# Recognition of a flavodoxin loop by a helical minibinder

Target, a bacterial flavodoxin: MNHAVVYLTKTGHSKKIASAIASALSLSALDIKTRPAIGEVDLLFIVGGLYGKQSDPMMLEFVKGLSPKQIKKAVLVTSSANGSLKQAAVRTALESRGIQVAPEEYCCKGSFLFFFLGHPNSEEIEGAVSFSKSFLTRD

Starting minibinder: SEDDKLFSEYNPKEMVDSYRKFFKKNPGYSKEQQLEIAYAVIYLMLGGDEELAKKLFKFFKKVLNQ

Predicted complex (target, then binder):
Amino acid sequence: MNHAVVYLTKTGHSKKIASAIASALSLSALDIKTRPAIGEVDLLFIVGGLYGKQSDPMMLEFVKGLSPKQIKKAVLVTSSANGSLKQAAVRTALESRGIQVAPEEYCCKGSFLFFFLGHPNSEEIEGAVSFSKSFLTRD
Amino acid sequence: SEDDKLFSEYNPKEMVDSYRKFFKKNPGYSKEQQLEIAYAVIYLMLGGDEELAKKLFKFFKKVLNQ
Repeated sequence: MNHAVVYLTKTGHSKKIASAIASALSLSALDIKTRPAIGEVDLLFIVGGLYGKQSDPMMLEFVKGLSPKQIKKAVLVTSSANGSLKQAAVRTALESRGIQVAPEEYCCKGSFLFFFLGHPNSEEIEGAVSFSKSFLTRD
Repeated sequence: SEDDKLFSEYNPKEMVDSYRKFFKKNPGYSKEQQLEIAYAVIYLMLGGDEELAKKLFKFFKKVLNQ
């Protein structure tokens, strides 16, 4: 079984979360800015941040290049200053490509400059790792 | 009430505490400069939504002045 972890980050939070998930899976997290070739995977973990209501267009462009033959299931892991925002546009783009997306989405708080310092904290990052690993014990 | 719900989700007391802590550690800014920087950070945090940034900044200032 093959898995991959990709991220796009403005503030470093998505990289920090993605690196923790990837390390727990014995993988390296892939920065979508490098236009990585991810191949065929059973689970693709997509780690992104939201600022306002929208995902970065670069994340949407990356997702539009994926196919259901390549990706069996996607899982969204999301940070925001609010702590509860979801990658709704990314979910819609994946589903329009025919890719299955887990209905569960992990959401946590992330600092923005000097606001909300200390987020994501170790408990939030451990929560993202535990959330992501829970998909490995499923069929 | 939609605005009130959104502003409670950002926890403006926590924002004010963070603001005070930052400028205590980084002296040399006037009060006006500190507020200008805070607005800029709020604006960027909200993805450049000026209308929402002005609303959150107004609420932030109310809490700051309590």

The site centred on a hydrophobic target loop comprising Phe112, Leu113, Phe114, Phe115 and Phe116, against which the binder laid its second and third helices. Nearby lay the target's Gly52, Ala81, Asn82, Ser84 and His119, along with Lys109 on a strand.

All structures and binding effects described here were predicted by computation rather than measured. Each mutant was made from, and compared with, the best design so far, called the template.

## M15I + M45L

The binder's Met15, in helix 2, lay against target Phe115 and Phe116, while Met45, in helix 3, touched both rings as well as Ala81 and Phe112. The mutant's affinity was estimated to be far below the template's, and the pair was discarded. No reliable bound arrangement emerged. Branched side chains may have fitted among the rings less readily than flexible methionines, though the two effects could not be separated.

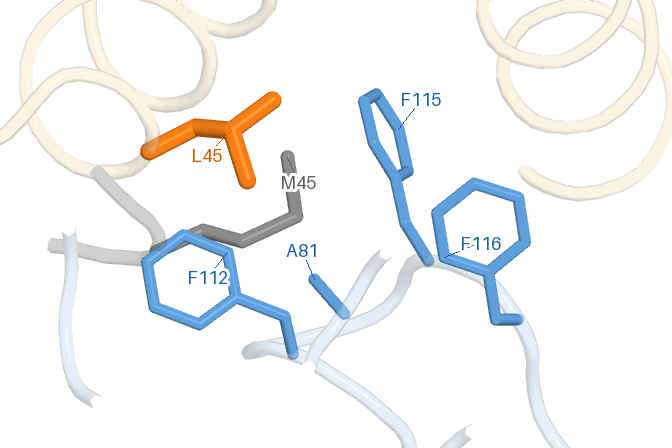
M45L is shown with target Ala81, Phe112, Phe115 and Phe116, the old side chain in gray, the new in orange and target residues in blue. In every panel, a dashed line is a polar contact in that particular model; the text counts only contacts that most of the models share.

## E9K

Glu9, in the binder's first helix, formed a hydrogen bond with target Asn82. According to the model, E9K probably raised affinity, and the mutant became the template. Lys9 made a backbone hydrogen bond to target Lys109, while binder Glu14 lost its salt bridge to that lysine. The new side chain may have let the end of the helix settle more favorably against the target.

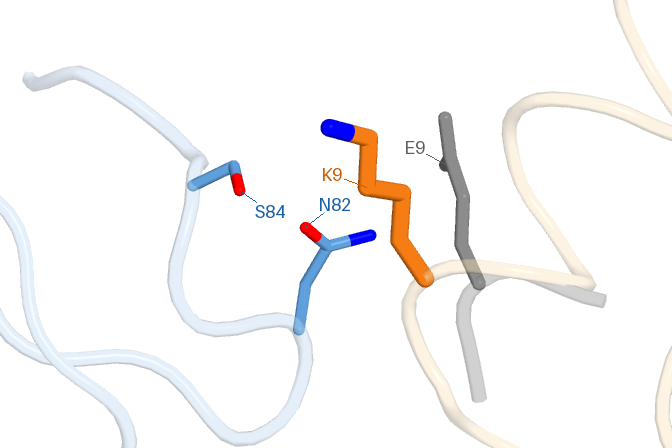
E9K is shown with target Asn82 and Ser84.

## K9E + F22L

The binder's Lys9 bonded through its backbone to target Lys109, and Phe22, in helix 2, rested on target Phe114. After these mutations the binder showed a predicted loss of affinity, so both were dropped. Glu9 only grazed target Asn82 and Ser84. Leu22 still met Phe114, as did binder Ser18, and the Glu14 salt bridge returned. Reversing the earlier gain could have explained the loss, leaving the effect of F22L unclear.

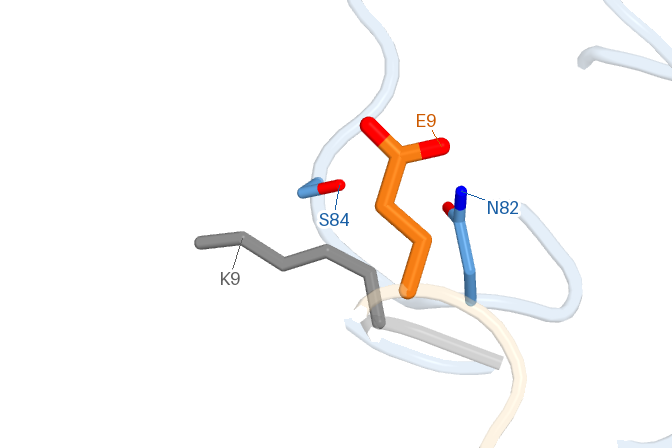
K9E is shown with target Asn82 and Ser84.

## E14K + A38V

Glu14, in binder helix 2, leaned on target Phe116, and Ala38, in helix 3, brushed Phe114 and Phe115. The double mutant was expected to bind far less avidly than the template and was set aside. It could not be placed on the target with confidence. A positive charge near target Lys109 may have been repelled, or valine may have crowded a tight space.

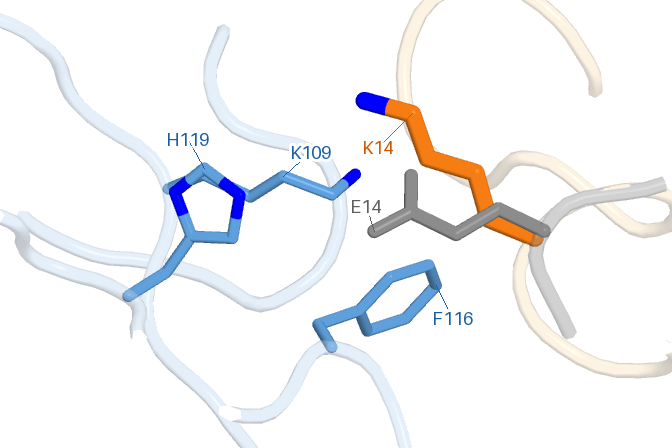
E14K is shown with target Lys109, Phe116 and His119, the mutant superposed on the earlier design's pose.

## S18D

The binder's Ser18, in helix 2, sat against target Phe115. The estimated affinity of S18D exceeded the template's, and the mutation was carried forward. Asp18 kept that contact and added a hydrogen bond to the backbone of target Phe116, while binder Ile37 engaged Phe114. A carboxylate is a good acceptor for a backbone NH, so aspartate probably supplied a polar anchor on an otherwise greasy loop.

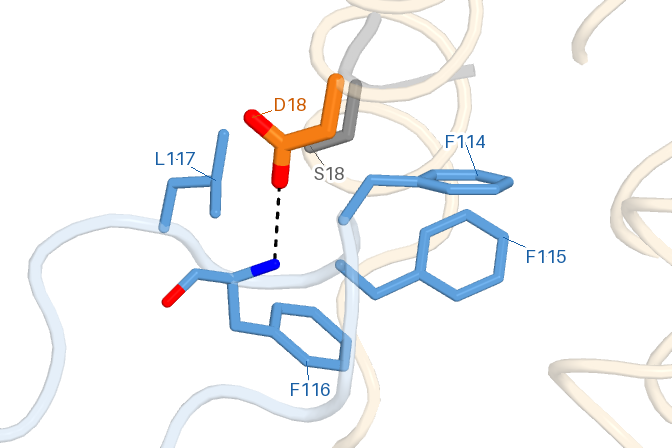
S18D is shown with target Phe114, Phe115, Phe116 and Leu117.

## L44M + L46F

In binder helix 3, Leu44 touched target Phe112 and Leu46 touched target Gly52. The model indicated that the pair sharply lowered affinity, and the template stood. Both replacements kept their partners, but the intervening Met45 lost target Phe115. Reshaping its neighbours may have disturbed the helix's fit, although the contacts explained little of so large a drop.

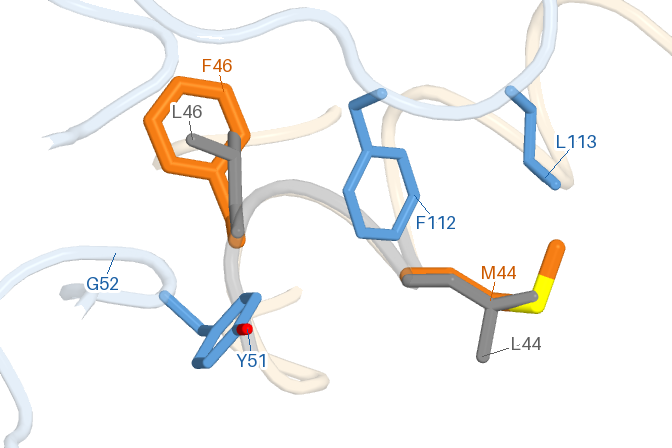
L44M + L46F is shown with target Tyr51, Gly52, Phe112 and Leu113.

## E14P + I37V

The binder's Glu14 adjoined target Phe116, and Ile37, in helix 3, adjoined Phe114. A large loss of affinity was predicted after these mutations, and neither was kept. The model found no dependable way to seat the mutant. Proline, which lacks a backbone NH, may have distorted the start of helix 2, while the shorter valine may have covered Phe114 less well.

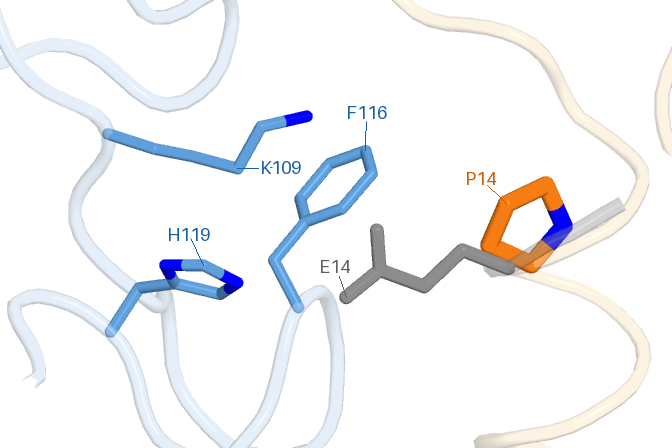
E14P is shown with target Lys109, Phe116 and His119.

## Y10D + L46Y

Tyr10, in the loop after binder helix 1, covered target Ala81 and Asn82, while Leu46 met target Gly52. This mutant was expected to bind much less avidly and was rejected. Asp10 made no lasting contact, and binder Lys9 lost its backbone bond to target Lys109. Tyr46 gained a hydrogen bond to Asn82, and binder Asn11 and Glu14 gained a hydrogen bond and a salt bridge, respectively, to Lys109. These polar links apparently could not offset the missing ring at position 10, the added bulk at 46, or both.

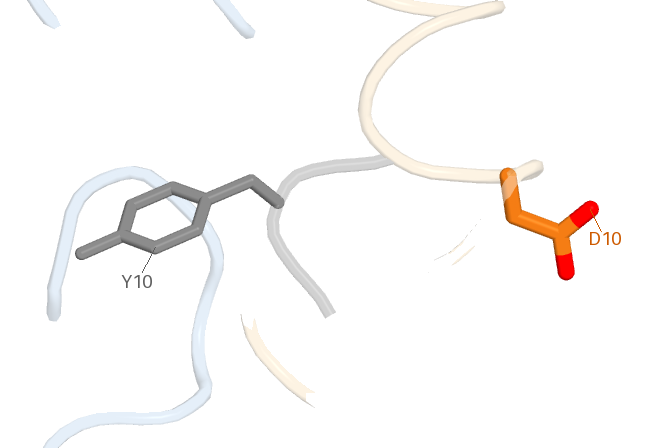
Y10D is shown with the old binder superposed on the new pose and no target residue near enough to draw.

## Y29L + K31E

Neither the binder's Tyr29, in a loop, nor Lys31, in helix 3, touched the target consistently. The mutant's affinity was estimated to be higher than the template's, and it took the template's place.

The new residues also stayed clear of the target. Elsewhere, binder Tyr10 gained a hydrogen bond to target Asn82, and Phe23 met target Phe114. Binder Met45 and Leu46 released target Gly52, and Met45 also left Phe115. The benefit was presumably indirect, perhaps through a shift in helix packing, and could not be assigned to either mutation.

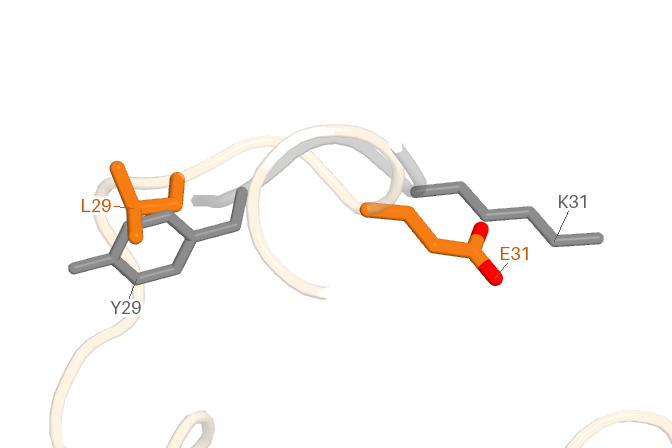
Y29L + K31E is shown with no target residue near enough to draw.

## D4E

Asp4, in binder helix 1, had no regular partner on the target. By the model's account, D4E probably lowered affinity, and aspartate was retained. Glu4 had no partner either. Binder Met45 regained target Phe115, but the hydrogen bonds from binder Lys9 to target Ser84 and from Tyr10 to Asn82 disappeared. Even this conservative change may have nudged the polar edge of the interface.

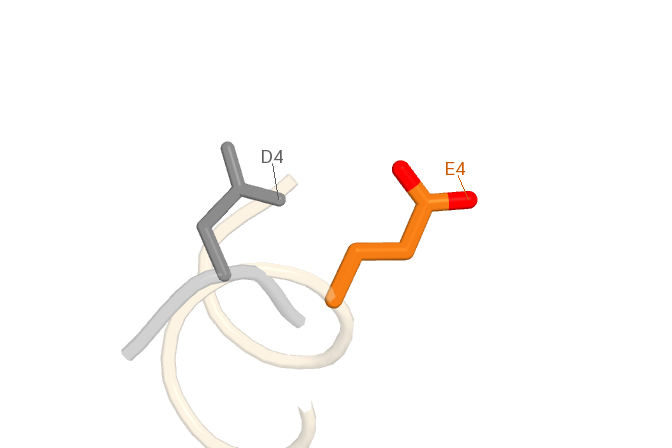
D4E is shown with the old binder superposed on the new pose and no target residue within drawing range.

## S1D + Y39F

The binder's terminal Ser1 and its Tyr39, in helix 3, both lay outside the interface. After S1D + Y39F, predicted affinity fell, and the template was unchanged. Neither replacement engaged the target. Binder Lys9 lost its bond to target Ser84, while Met45 recovered a backbone hydrogen bond with target Gly52. This exchange offered no clear explanation.

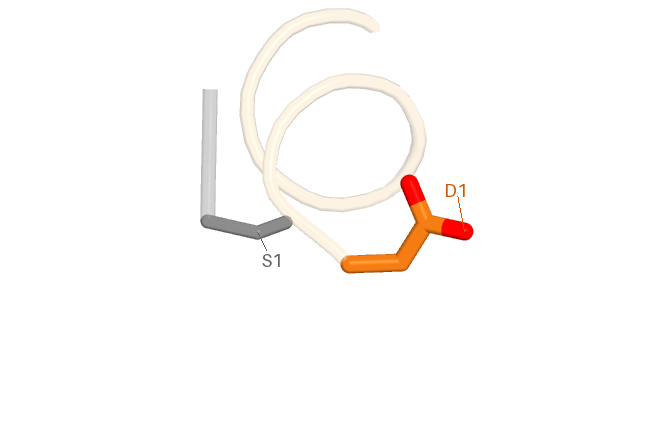
S1D is shown with the old binder superposed on the new pose and no target residue close enough to draw.

## E51K + F60N

In binder helix 4, Glu51 stood apart from the target, whereas Phe60 touched target Phe115. The binder with both mutations was expected to bind more avidly, and it became the template. Neither new residue held a target contact, and binder Tyr19 drew back from Phe114. The contacts did not explain the gain, but the ring at position 60 was apparently dispensable in this combination.

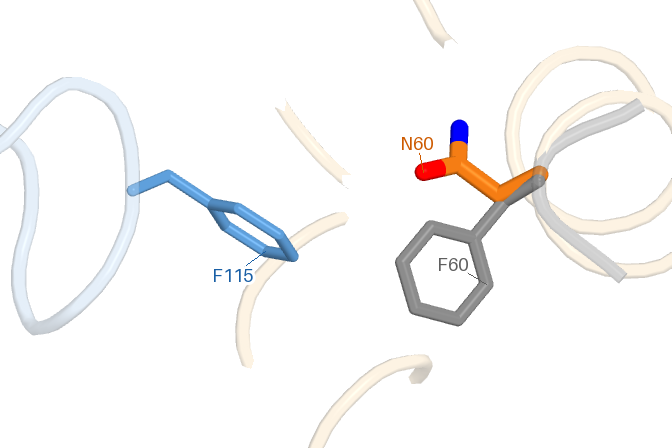
F60N is shown with target Phe115.

## Y19L + F23L

In binder helix 2, Tyr19 skimmed target Phe114 and Phe115, and Phe23 rested on Phe114. Estimated affinity was much lower than the template's, so both aromatic residues stayed. Leu19 did contact Phe114, but Leu23 no longer reached the target. Two leucines probably made a poorer pocket for Phe114, or supported the binder's own core less well.

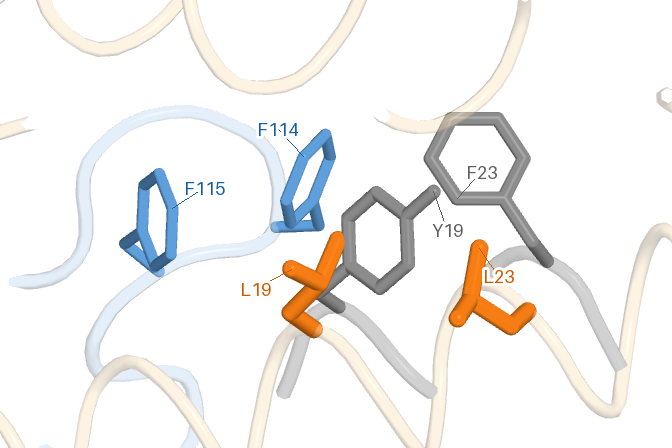
Y19L + F23L is shown with target Phe114 and Phe115.

## A38T + L46M

The binder's Ala38 lightly touched target Phe114 and Phe115, and Leu46 now just reached target Lys53. The model suggested that the pair reduced affinity, and it was not adopted.

Thr38 remained marginal. Met46 met target Gly52, binder Met45 regained Gly52 and Phe115, and Leu6 formed a backbone bond to target Asn82. However, binder Lys9, Tyr10 and Glu14 lost their hydrogen bonds to target Ser84, Asn82 and His119, respectively. The binder may have shifted toward Gly52 at the expense of more useful bonds.

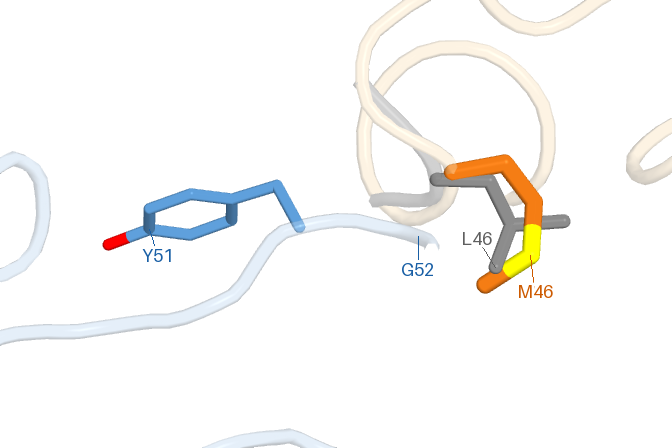
L46M is shown with target Tyr51 and Gly52, the old binder superposed on the new pose.

## M45A

The binder's Met45 spanned target Ala81, Phe112 and Phe116. Predicted affinity dropped steeply after M45A, and methionine was kept. Ala45 reached only Phe112. Because this mutation was made alone, it pointed directly to the value of a long nonpolar side chain here, which probably filled the space between Ala81 and the aromatic loop.

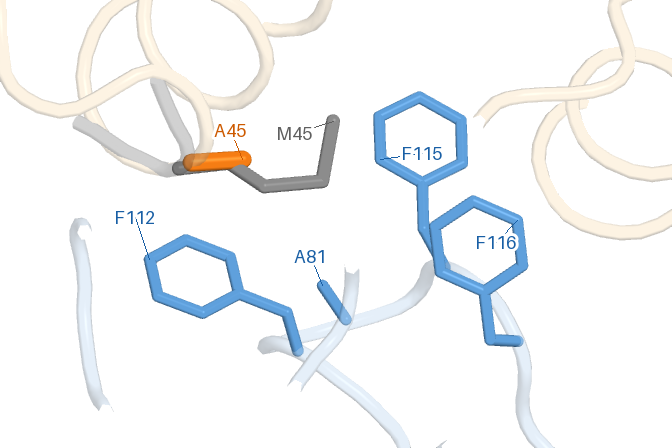
M45A is shown with target Ala81, Phe112, Phe115 and Phe116.

## K9P

By this stage the binder's Lys9 lay against target Asn82 and hydrogen-bonded to Ser84, besides making its backbone bond to Lys109. The proline mutant was expected to bind less avidly and was discarded.

Pro9 kept only the backbone bond. Binder Tyr10 lost its bond to Asn82 and its contact with Phe116, and Glu14 lost His119, although Met45 again bonded to Gly52. Lysine's advantage over both proline and glutamate thus probably involved its long, hydrogen-donating side chain.

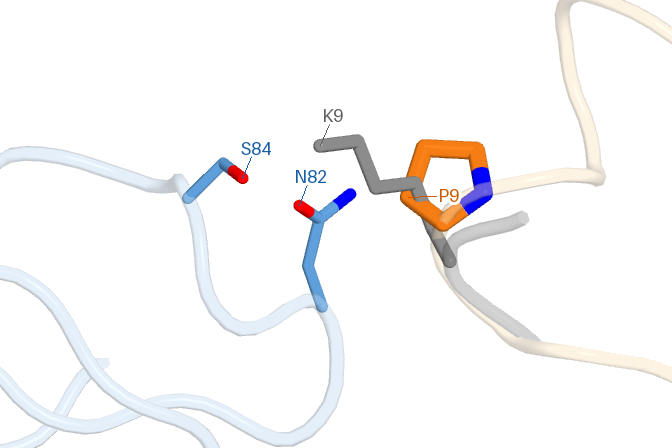
K9P is shown with target Asn82 and Ser84.

## I42L

Ile42, in binder helix 3, pressed against target Phe115. The affinity of I42L was estimated to lie far below the template's, and isoleucine remained. Leu42 scarcely met the ring, and binder Tyr10 lost target Ala81, although Met45 regained Phe115. Since these residues are isomers, the difference probably came from shape, with a branch next to the backbone fitting Phe115 better.

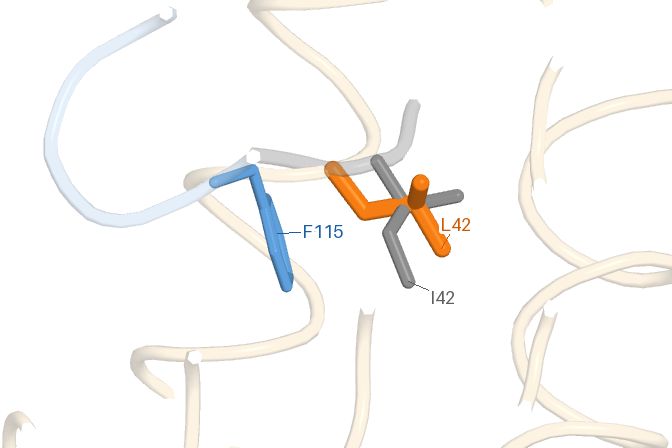
I42L is shown with target Phe115.

## V41L

Val41, in binder helix 3, nestled among target Phe112, Leu113, Phe114 and Phe115. In the model, V41L probably weakened binding, and it was not carried forward. Leu41 lost Phe112, and binder Ile37 lost Phe114, which Tyr19 now touched. The longer side chain may have propped apart surfaces that closed snugly around valine.

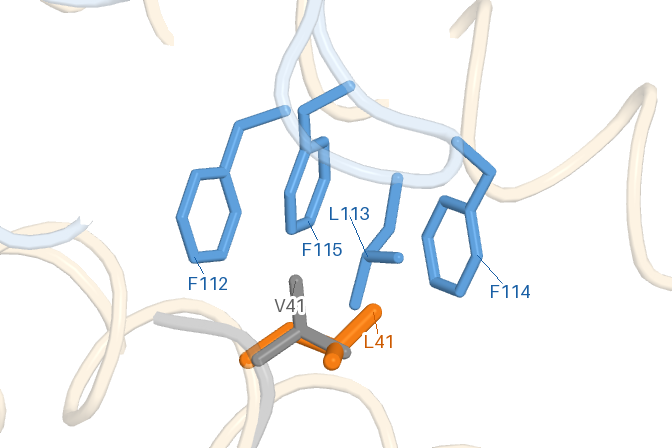
V41L is shown with target Phe112, Leu113, Phe114 and Phe115.

## The final design

The best design combined E9K, S18D, Y29L + K31E and E51K + F60N. Its interface was modelled with confidence, and its predicted affinity was far above that of the starting binder.

Final sequence: SEDDKLFSKYNPKEMVDDYRKFFKKNPGLSEEQQLEIAYAVIYLMLGGDEKLAKKLFKFNKKVLNQ

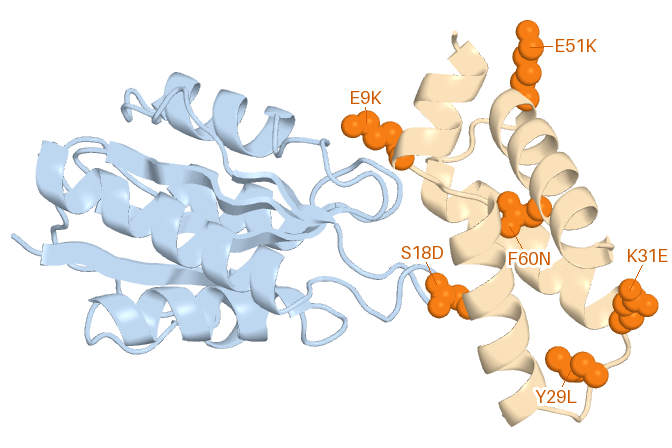
The final complex is shown with the target in pale blue, the binder in pale orange and side chains that differ from the start as orange spheres.

## What the target asks of a binder

The predictions favored a closely fitted nonpolar cradle for the target loop from Phe112 to Phe116. Single mutations supported a compact valine at binder position 41, a β-branched isoleucine at 42 and a long methionine at 45. Met15, Phe22, Phe23, Ile37 and Leu44 completed the cradle, but were varied only in pairs, so their individual importance remained uncertain.

At the rim, the predictions favored Asp18 to bond with the target's Phe116 backbone and Lys9 to reach target Asn82 and Ser84. They also supported, less directly, keeping Tyr10 over target Ala81 and Asn82, and Glu14 beside target Phe116 and His119. A salt bridge to target Lys109 was not required.

Changes to avoid were leucine at binder position 41 or 42, alanine at 45, and glutamate or proline at 9. Paired mutants also cautioned against lysine or proline at 14, aromatic bulk at 46, and removing the rings at 10, 19 and 23. Mutations away from the interface moved predicted affinity in both directions, so even those could not be assumed neutral.